The target is an HTH iclR-type domain-containing protein.

Target sequence: MRKDKVQNLVKIVKCLKQSEEGWLWIREIARRTKLHHKTVSRLINTHLSMFVDIQKFEPFNVQMVRIKPGTDINGIFRFLSVMEKIGSEKK

Starting nanobody, numbered sequentially along its chain: QLQLVESGGGLVQAGGSLRLSCTASGSVVIMGWFRQGPGKEREFVAVINWGGGPTYYVDSVKGRFTISRDNAKNTLYLQMNSLKSEDTAVYYCAASSFATGPKSYWGKGTRVTVSS

Folding the sequences together gives this model.
């Protein structure tokens, strides 16, 4: 996994950690991380889906995200560190 | 079951102001306003994330309408300023709760009539 992608994932996880009691709108995560909302959605769905709940909230058709209750946050960071190393070693 | 009760609608002259309120009977995740003008489809107006943070508006109301909330009263507000005849509509409060699955909850609506 490229270093810049890992950095963006770390930003998203830190944002979600700060809001651990509630759901965050994808566009709010994008605003806080200074990423485009399509990039946030893609990164979450592609690389963080096992650590988060993703739910579309009617009637506004907005996607919201939270870290699954009971998740070891340091475990997420270790996972991302391993993924960065694997991508570096394959080259 | 989540119930939403709107109030504050009425007759107002163009350029005037109104404040709509919506009280929710239970926990909400996101709340906002839709409106339906005569002979038109229901359209999005404004939305707020109940956990704090951003508000979003349809372009036609930006700078004129302000959505806000009072968590202690579980109440949503829409401050409508510089009203125009095209703002005439039934305004609906809408919400999503913490319930599992995507469920929409709607109020009965409050009528806003802007006379020229």
């Amino acid at each position: 996994m490229r270093k810049d992608k890992v950095q963006n994932l770390v930003k998203i996880v830190k944002c979600l950690k700060q809001s651990e009691e509630g759901w965050l709108w994808i566009r709010e995560i994008a605003r806080r991380t200074k990423l485009h909302h399509k990039t946030v959605s893609r990164l979450i769905n592609t690389h963080l889906s096992m650590f988060v709940d993703i739910q579309k909230f009617e009637p506004f058709n907005v996607q919201m995200v939270r870290i699954k209750p009971g998740t070891d946050i340091n475990g997420i960071f270790r996972f991302l560190s391993v993924m960065e190393k694997i991508g570096s070693e394959k080259k | 079951q989540l119930q939403l009760v709107e109030s504050g609608g009425g007759l107002v002259q163009a350029g005037g102001s109104l404040r709509l309120s919506c009280t929710a009977s239970g926990s909400v995740v996101i709340m906002g306003w839709f409106r339906q003008g005569p002979g038109k489809e229901r359209e999005f107006v404004a939305v707020i994330n109940w956990g704090g943070g951003p508000t979003y508006y349809v372009d036609s109301v930006k700078g004129r309408f302000t959505i806000s909330r009072d968590n202690a009263k579980n109440t949503l507000y829409l401050q409508m300023n510089s009203l125009k005849s095209e703002d005439t509509a039934v305004y609906y409060c809408a919400a999503s709760s913490f319930a599992t699955g995507p469920k929409s909850y709607w109020g009965k609506g409050t009528r806003v009539t802007v006379s020229s």

All structures and binding effects here are computed estimates that still need experimental confirmation.

## Candidate 1: S96R

Binder Ser96 packs against target Phe57 and hydrogen-bonds to the backbone of Glu58. S96R, when placed in the starting design, unfavorably shifts predicted binding. The variant has no reliable pose, but arginine is probably too long for a position so near the target's backbone. The starting design remains the parent.

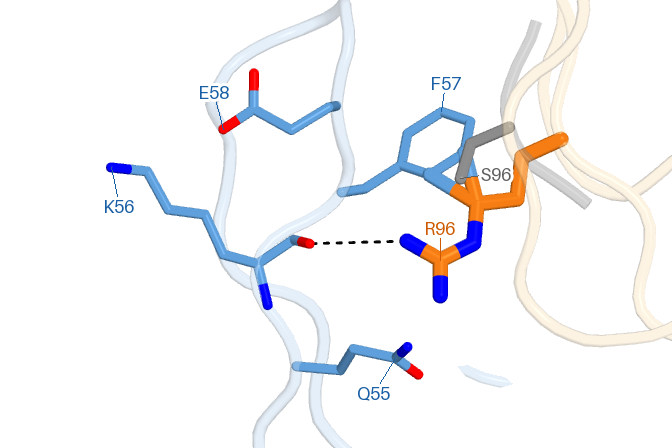
S96R is shown near target Gln55, Lys56, Phe57 and Glu58, with the old side chain gray, the new one orange and target residues blue. In every panel, a dashed line is a polar contact in that particular model; the text counts only contacts that most of the models share.

## Candidate 2: I30L

Binder Ile30 rests against target Phe60. For binding to the target, I30L is predicted to be beneficial. Leucine keeps that contact and also reaches target Trp25, Phe57 and Met64. Branching farther from the backbone seems to suit this hydrophobic patch in the present parent, and the mutation is carried forward.

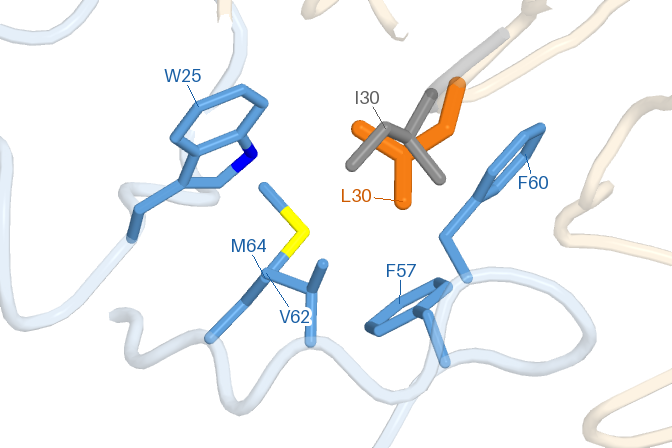
I30L is shown with target Trp25, Phe57, Phe60, Val62 and Met64.

## Candidate 3: A95F

Binder Ala95 only grazes target Glu58, Pro59 and Phe60. Due to A95F, the modelled interaction is severely undermined. No dependable pose emerges, so it is only an inference that the ring lacks room beside this target loop. Alanine stays.

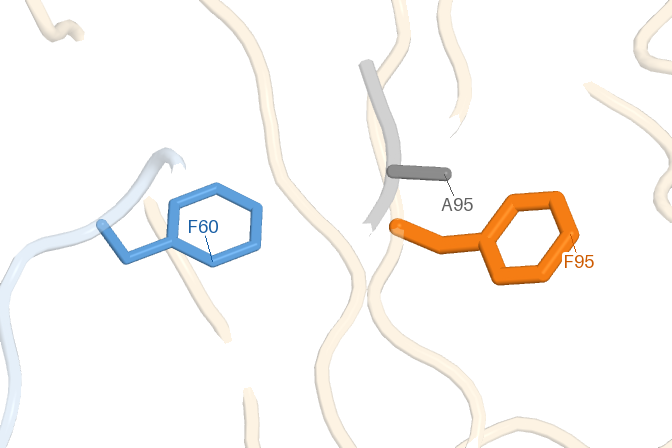
A95F is shown beside target Phe60.

## Candidate 4: F98I

Binder Phe98 lies against target Trp23. F98I, when placed in the parent, leaves predicted binding about where it was. Isoleucine hardly reaches the tryptophan, which suggests that this aromatic pairing contributes little here. The parent keeps phenylalanine.

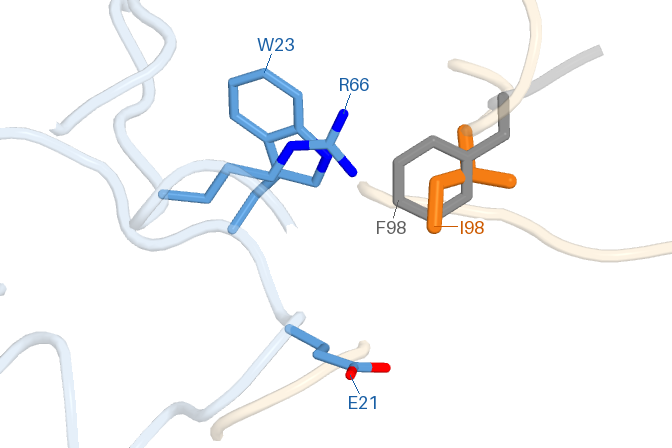
F98I is shown with target Glu21, Trp23 and Arg66.

## Candidate 5: S96R with Leu30

S96R now enters the parent carrying Leu30, where serine still contacts target Phe57 and the Glu58 backbone. For predicted binding, the mutation is very harmful. The binder again cannot be placed with confidence, and crowding or loss of the hydrogen bond is the likely cause. Serine is retained.

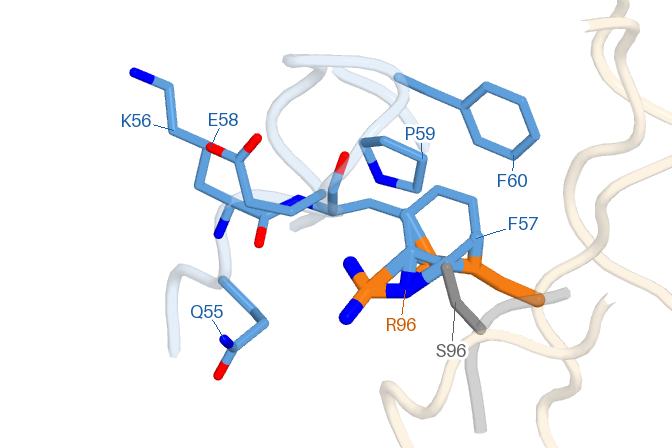
S96R is shown along the target stretch from Gln55 to Phe60.

## Candidate 6: K103Q

Binder Lys103 sits at the edge of the interface, just brushing target Glu58. Due to K103Q, the computed interaction is reinforced. Glutamine makes equally little contact, while binder Phe98 gains packing against target Gln55 and binder Ser104 loses it against target Pro59. The benefit may therefore come indirectly, through an adjustment of this binder loop. K103Q joins the parent.

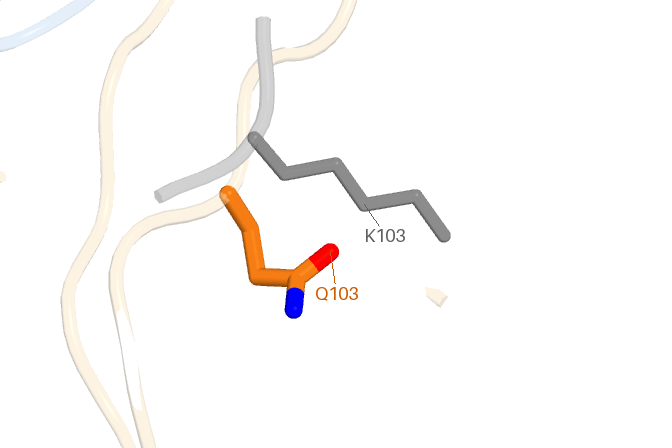
K103Q is shown with no target residue close enough to draw.

## Candidate 7: Q103R

The binder's new Gln103 has only marginal contact with target Glu58. Q103R, when placed in the parent, unfavorably shifts expected binding. Arginine engages the glutamate no better despite its positive charge, and binder Ser104 returns to target Pro59, as it was with lysine. A long cationic side chain may encourage a less favorable loop arrangement, so glutamine stays.

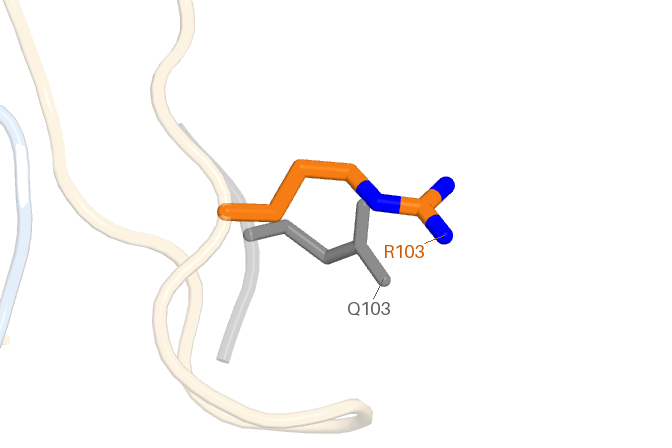
Q103R is shown without target residues, none being within drawing range.

## Candidate 8: G52T

Binder Gly52 belongs to a run of glycines and makes no consistent target contact. For binding, G52T is predicted to be beneficial. Threonine packs against target Leu24 and hydrogen-bonds to Glu28 on a target helix. Binder Asn49 also gains contact with target Trp25, while binder Leu30 loses one with target Val62. A side chain bearing both a methyl and a hydroxyl plausibly suits this mixed surface, and G52T is carried forward.

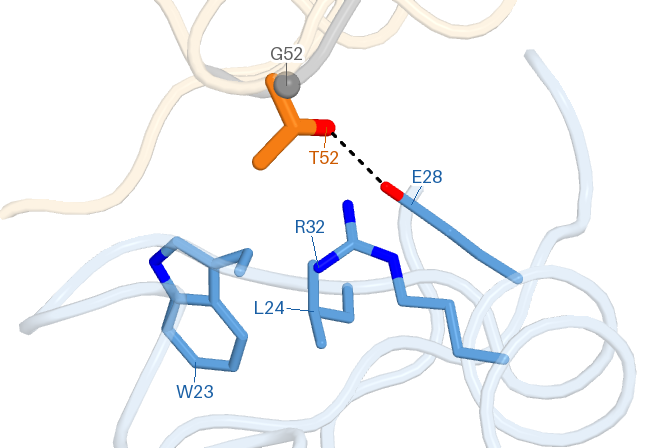
G52T is shown with target Trp23, Leu24, Glu28 and Arg32.

## Candidate 9: Q103Y

Binder Gln103 still only skims target Glu58. Due to Q103Y, the predicted interaction is strongly undermined. Without a trustworthy pose, contacts cannot explain the loss, although a bulky ring might disturb the binder loop. The parent is unchanged.

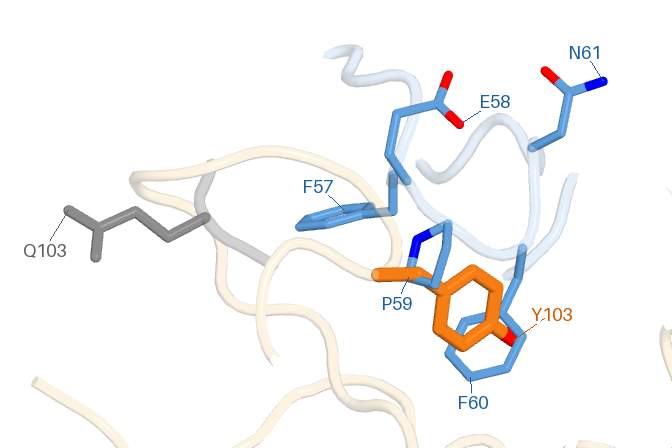
Q103Y is laid onto the parent's pose, near target residues Phe57 through Asn61.

## Candidate 10: L30I

Binder Leu30 contacts target Trp25, Phe57, Phe60 and Met64. The reversion L30I, when placed in this parent, leaves modelled binding essentially where it was. Isoleucine gives up target Phe57 and Met64 but now reaches Trp25 as well as Phe60. Leucine's earlier advantage thus appears to depend on the surrounding sequence. The parent keeps leucine.

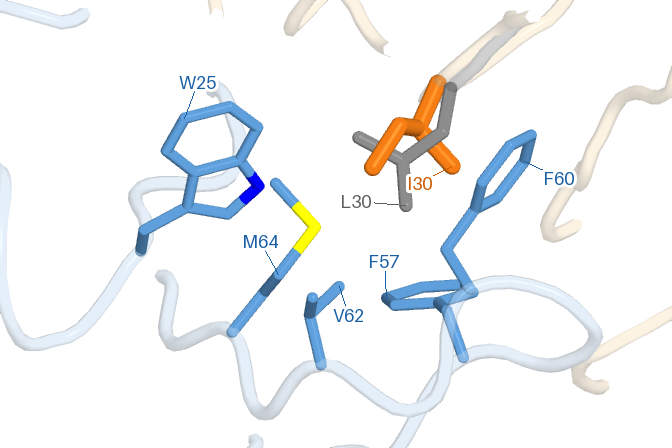
L30I is shown among target Trp25, Phe57, Phe60, Val62 and Met64.

## Candidate 11: S96Y

S96Y puts an aromatic ring where the binder's serine meets target Phe57 and the Glu58 backbone. For computed binding, it is very harmful. Tyrosine keeps the Phe57 contact and hydrogen-bonds to target Gln55, but the backbone bond disappears. Binder Phe98, Pro102 and Ser104 also lose their packing with target Arg66, Gln55 and Glu58, respectively. As with arginine, bulk probably displaces the loop, and the mutation is dropped.

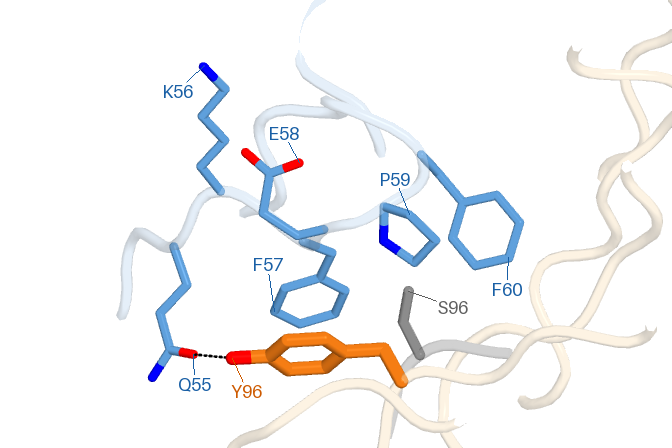
S96Y is shown against target residues Gln55 through Phe60.

## Candidate 12: T52N

Binder Thr52 touches target Leu24 and hydrogen-bonds to target Glu28. With T52N, the predicted interaction is largely undisturbed. Asparagine trades both contacts for a hydrogen bond to the backbone of target Trp23, so small polar residues seem to have more than one way to engage this site. Threonine stays.

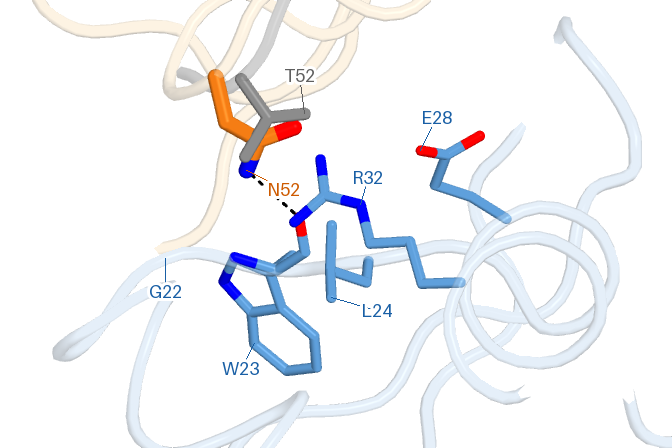
T52N is shown with target Gly22, Trp23, Leu24, Glu28 and Arg32.

## Candidate 13: G32T

Binder Gly32 makes glancing contact with target Phe60. G32T, when placed in the parent, shifts predicted binding sharply for the worse. The resulting pose is uncertain, but glycine may leave space for the target's ring that a branched side chain would fill. Glycine is retained.

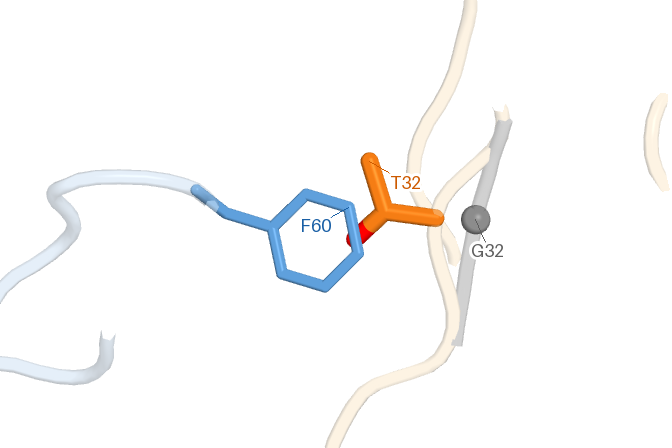
G32T is laid onto the parent's pose beside target Phe60.

## Candidate 14: A95E

A95E adds length and negative charge where the binder's alanine lightly meets target Glu58, Pro59 and Phe60. For modelled binding, it is very harmful. Glutamate makes no firmer contact, and binder Ser96 loses its packing with target Phe57, though binder Ser104 regains target Pro59. Taken with A95F, this suggests a size limit at position 95, and alanine stays.

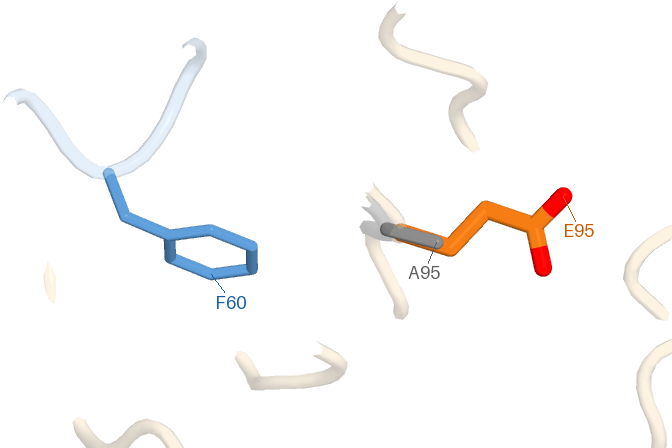
A95E is shown next to target Phe60.

## Candidate 15: P54L

Binder Pro54 sits against target Trp25 and Glu28. With P54L, the expected interaction is essentially undisturbed. Leucine keeps both partners, although binder Thr52 loses its packing against target Leu24. Either nonpolar side chain appears adequate, and the parent keeps proline.

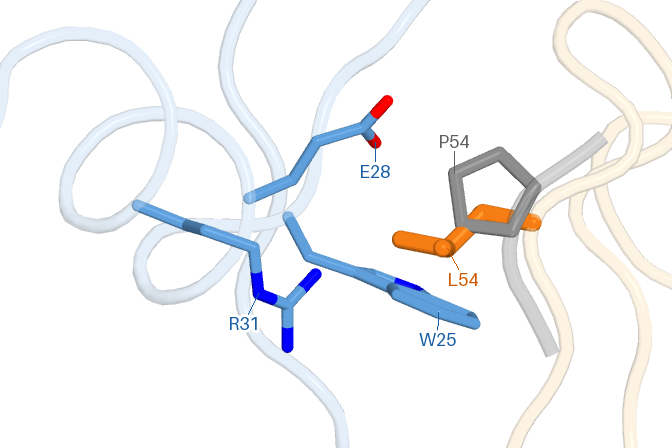
P54L is shown with target Trp25, Glu28 and Arg31.

## Candidate 16: V29L

Binder Val29 nestles against target Trp23, Phe57 and Met64. V29L, when placed in the parent, unfavorably shifts computed binding. Leucine holds the two aromatic partners but loses Met64, and binder Phe98 loses target Gln55 and Arg66. The longer side chain probably fits less well and unsettles neighboring packing. Valine stays.

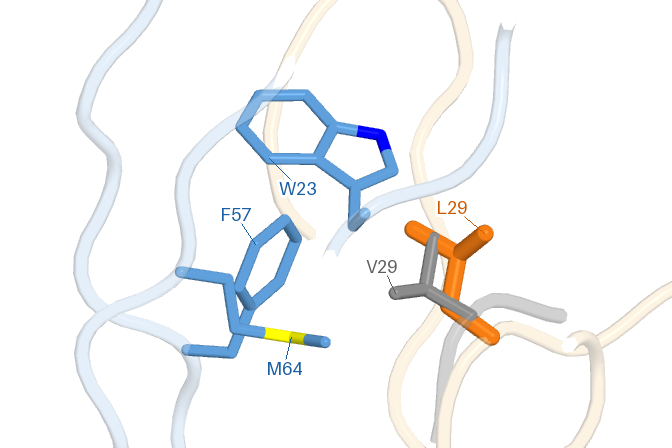
V29L is shown with target Trp23, Phe57 and Met64.

## Candidate 17: G32L

G32L adds a large hydrophobic side chain where the binder's glycine just reaches target Phe60. For predicted binding, it is very harmful. Leucine packs against target Phe57, but the binder adopts a different pose. Together with G32T, this suggests that the parent's pose has little room for a side chain here. The mutation is not kept.

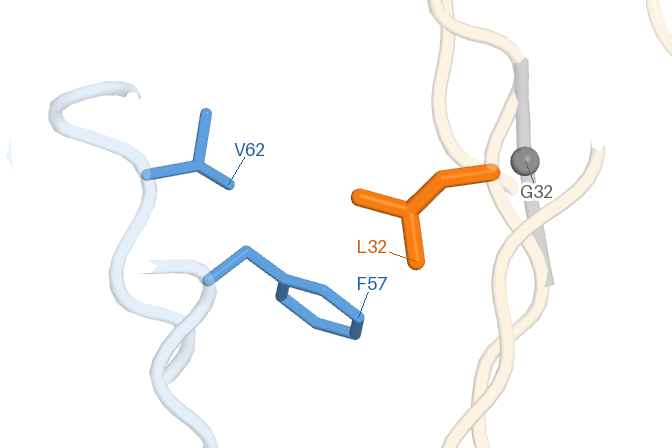
G32L is shown near target Phe57 and Val62, with the parent laid onto the new pose.

## What the target favors

The best design carries I30L+G52T+K103Q. It is predicted to bind far better than the start, with moderate confidence in the modelled interface.

Final sequence: QLQLVESGGGLVQAGGSLRLSCTASGSVVLMGWFRQGPGKEREFVAVINWGTGPTYYVDSVKGRFTISRDNAKNTLYLQMNSLKSEDTAVYYCAASSFATGPQSYWGKGTRVTVSS

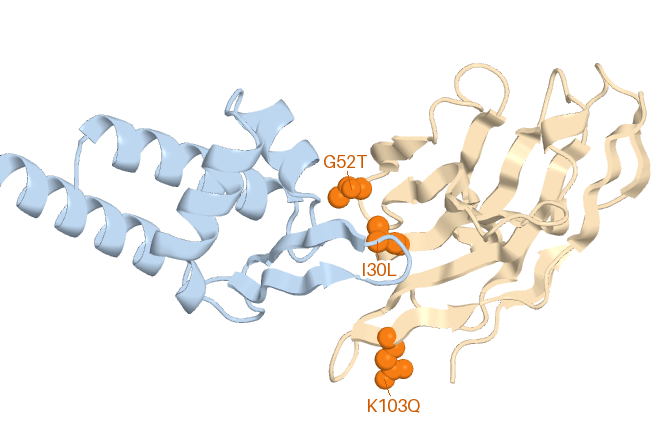
The final complex has the target in pale blue and the binder in pale orange, with the side chains of I30L+G52T+K103Q as orange spheres.

The predictions favor a hydrophobic surface over target Trp23, Trp25, Phe57, Pro59, Phe60 and Met64. Binder Val29 and Leu30 span much of this patch, while binder Phe34, Phe44, Val47, Ala94 and Trp106 gather around the target's Pro59–Phe60 loop. Valine is preferred to leucine at binder position 29. There is more latitude at 54, where leucine is tolerated, and at 30 and 98, where isoleucine serves in at least one background.

Near target Glu28 and the Trp23 backbone, the models favor small polar groups, supplied by binder Asn49 and by threonine or asparagine at 52. At binder position 103, they prefer glutamine to lysine, arginine or tyrosine, despite the target's nearby Glu58.

Above all, the predictions favor keeping binder Gly32, Ala95 and Ser96 small, with the serine's hydrogen bond to the target backbone intact. Added bulk is best avoided at these positions, even where sparse contacts make it look as though there is space to fill.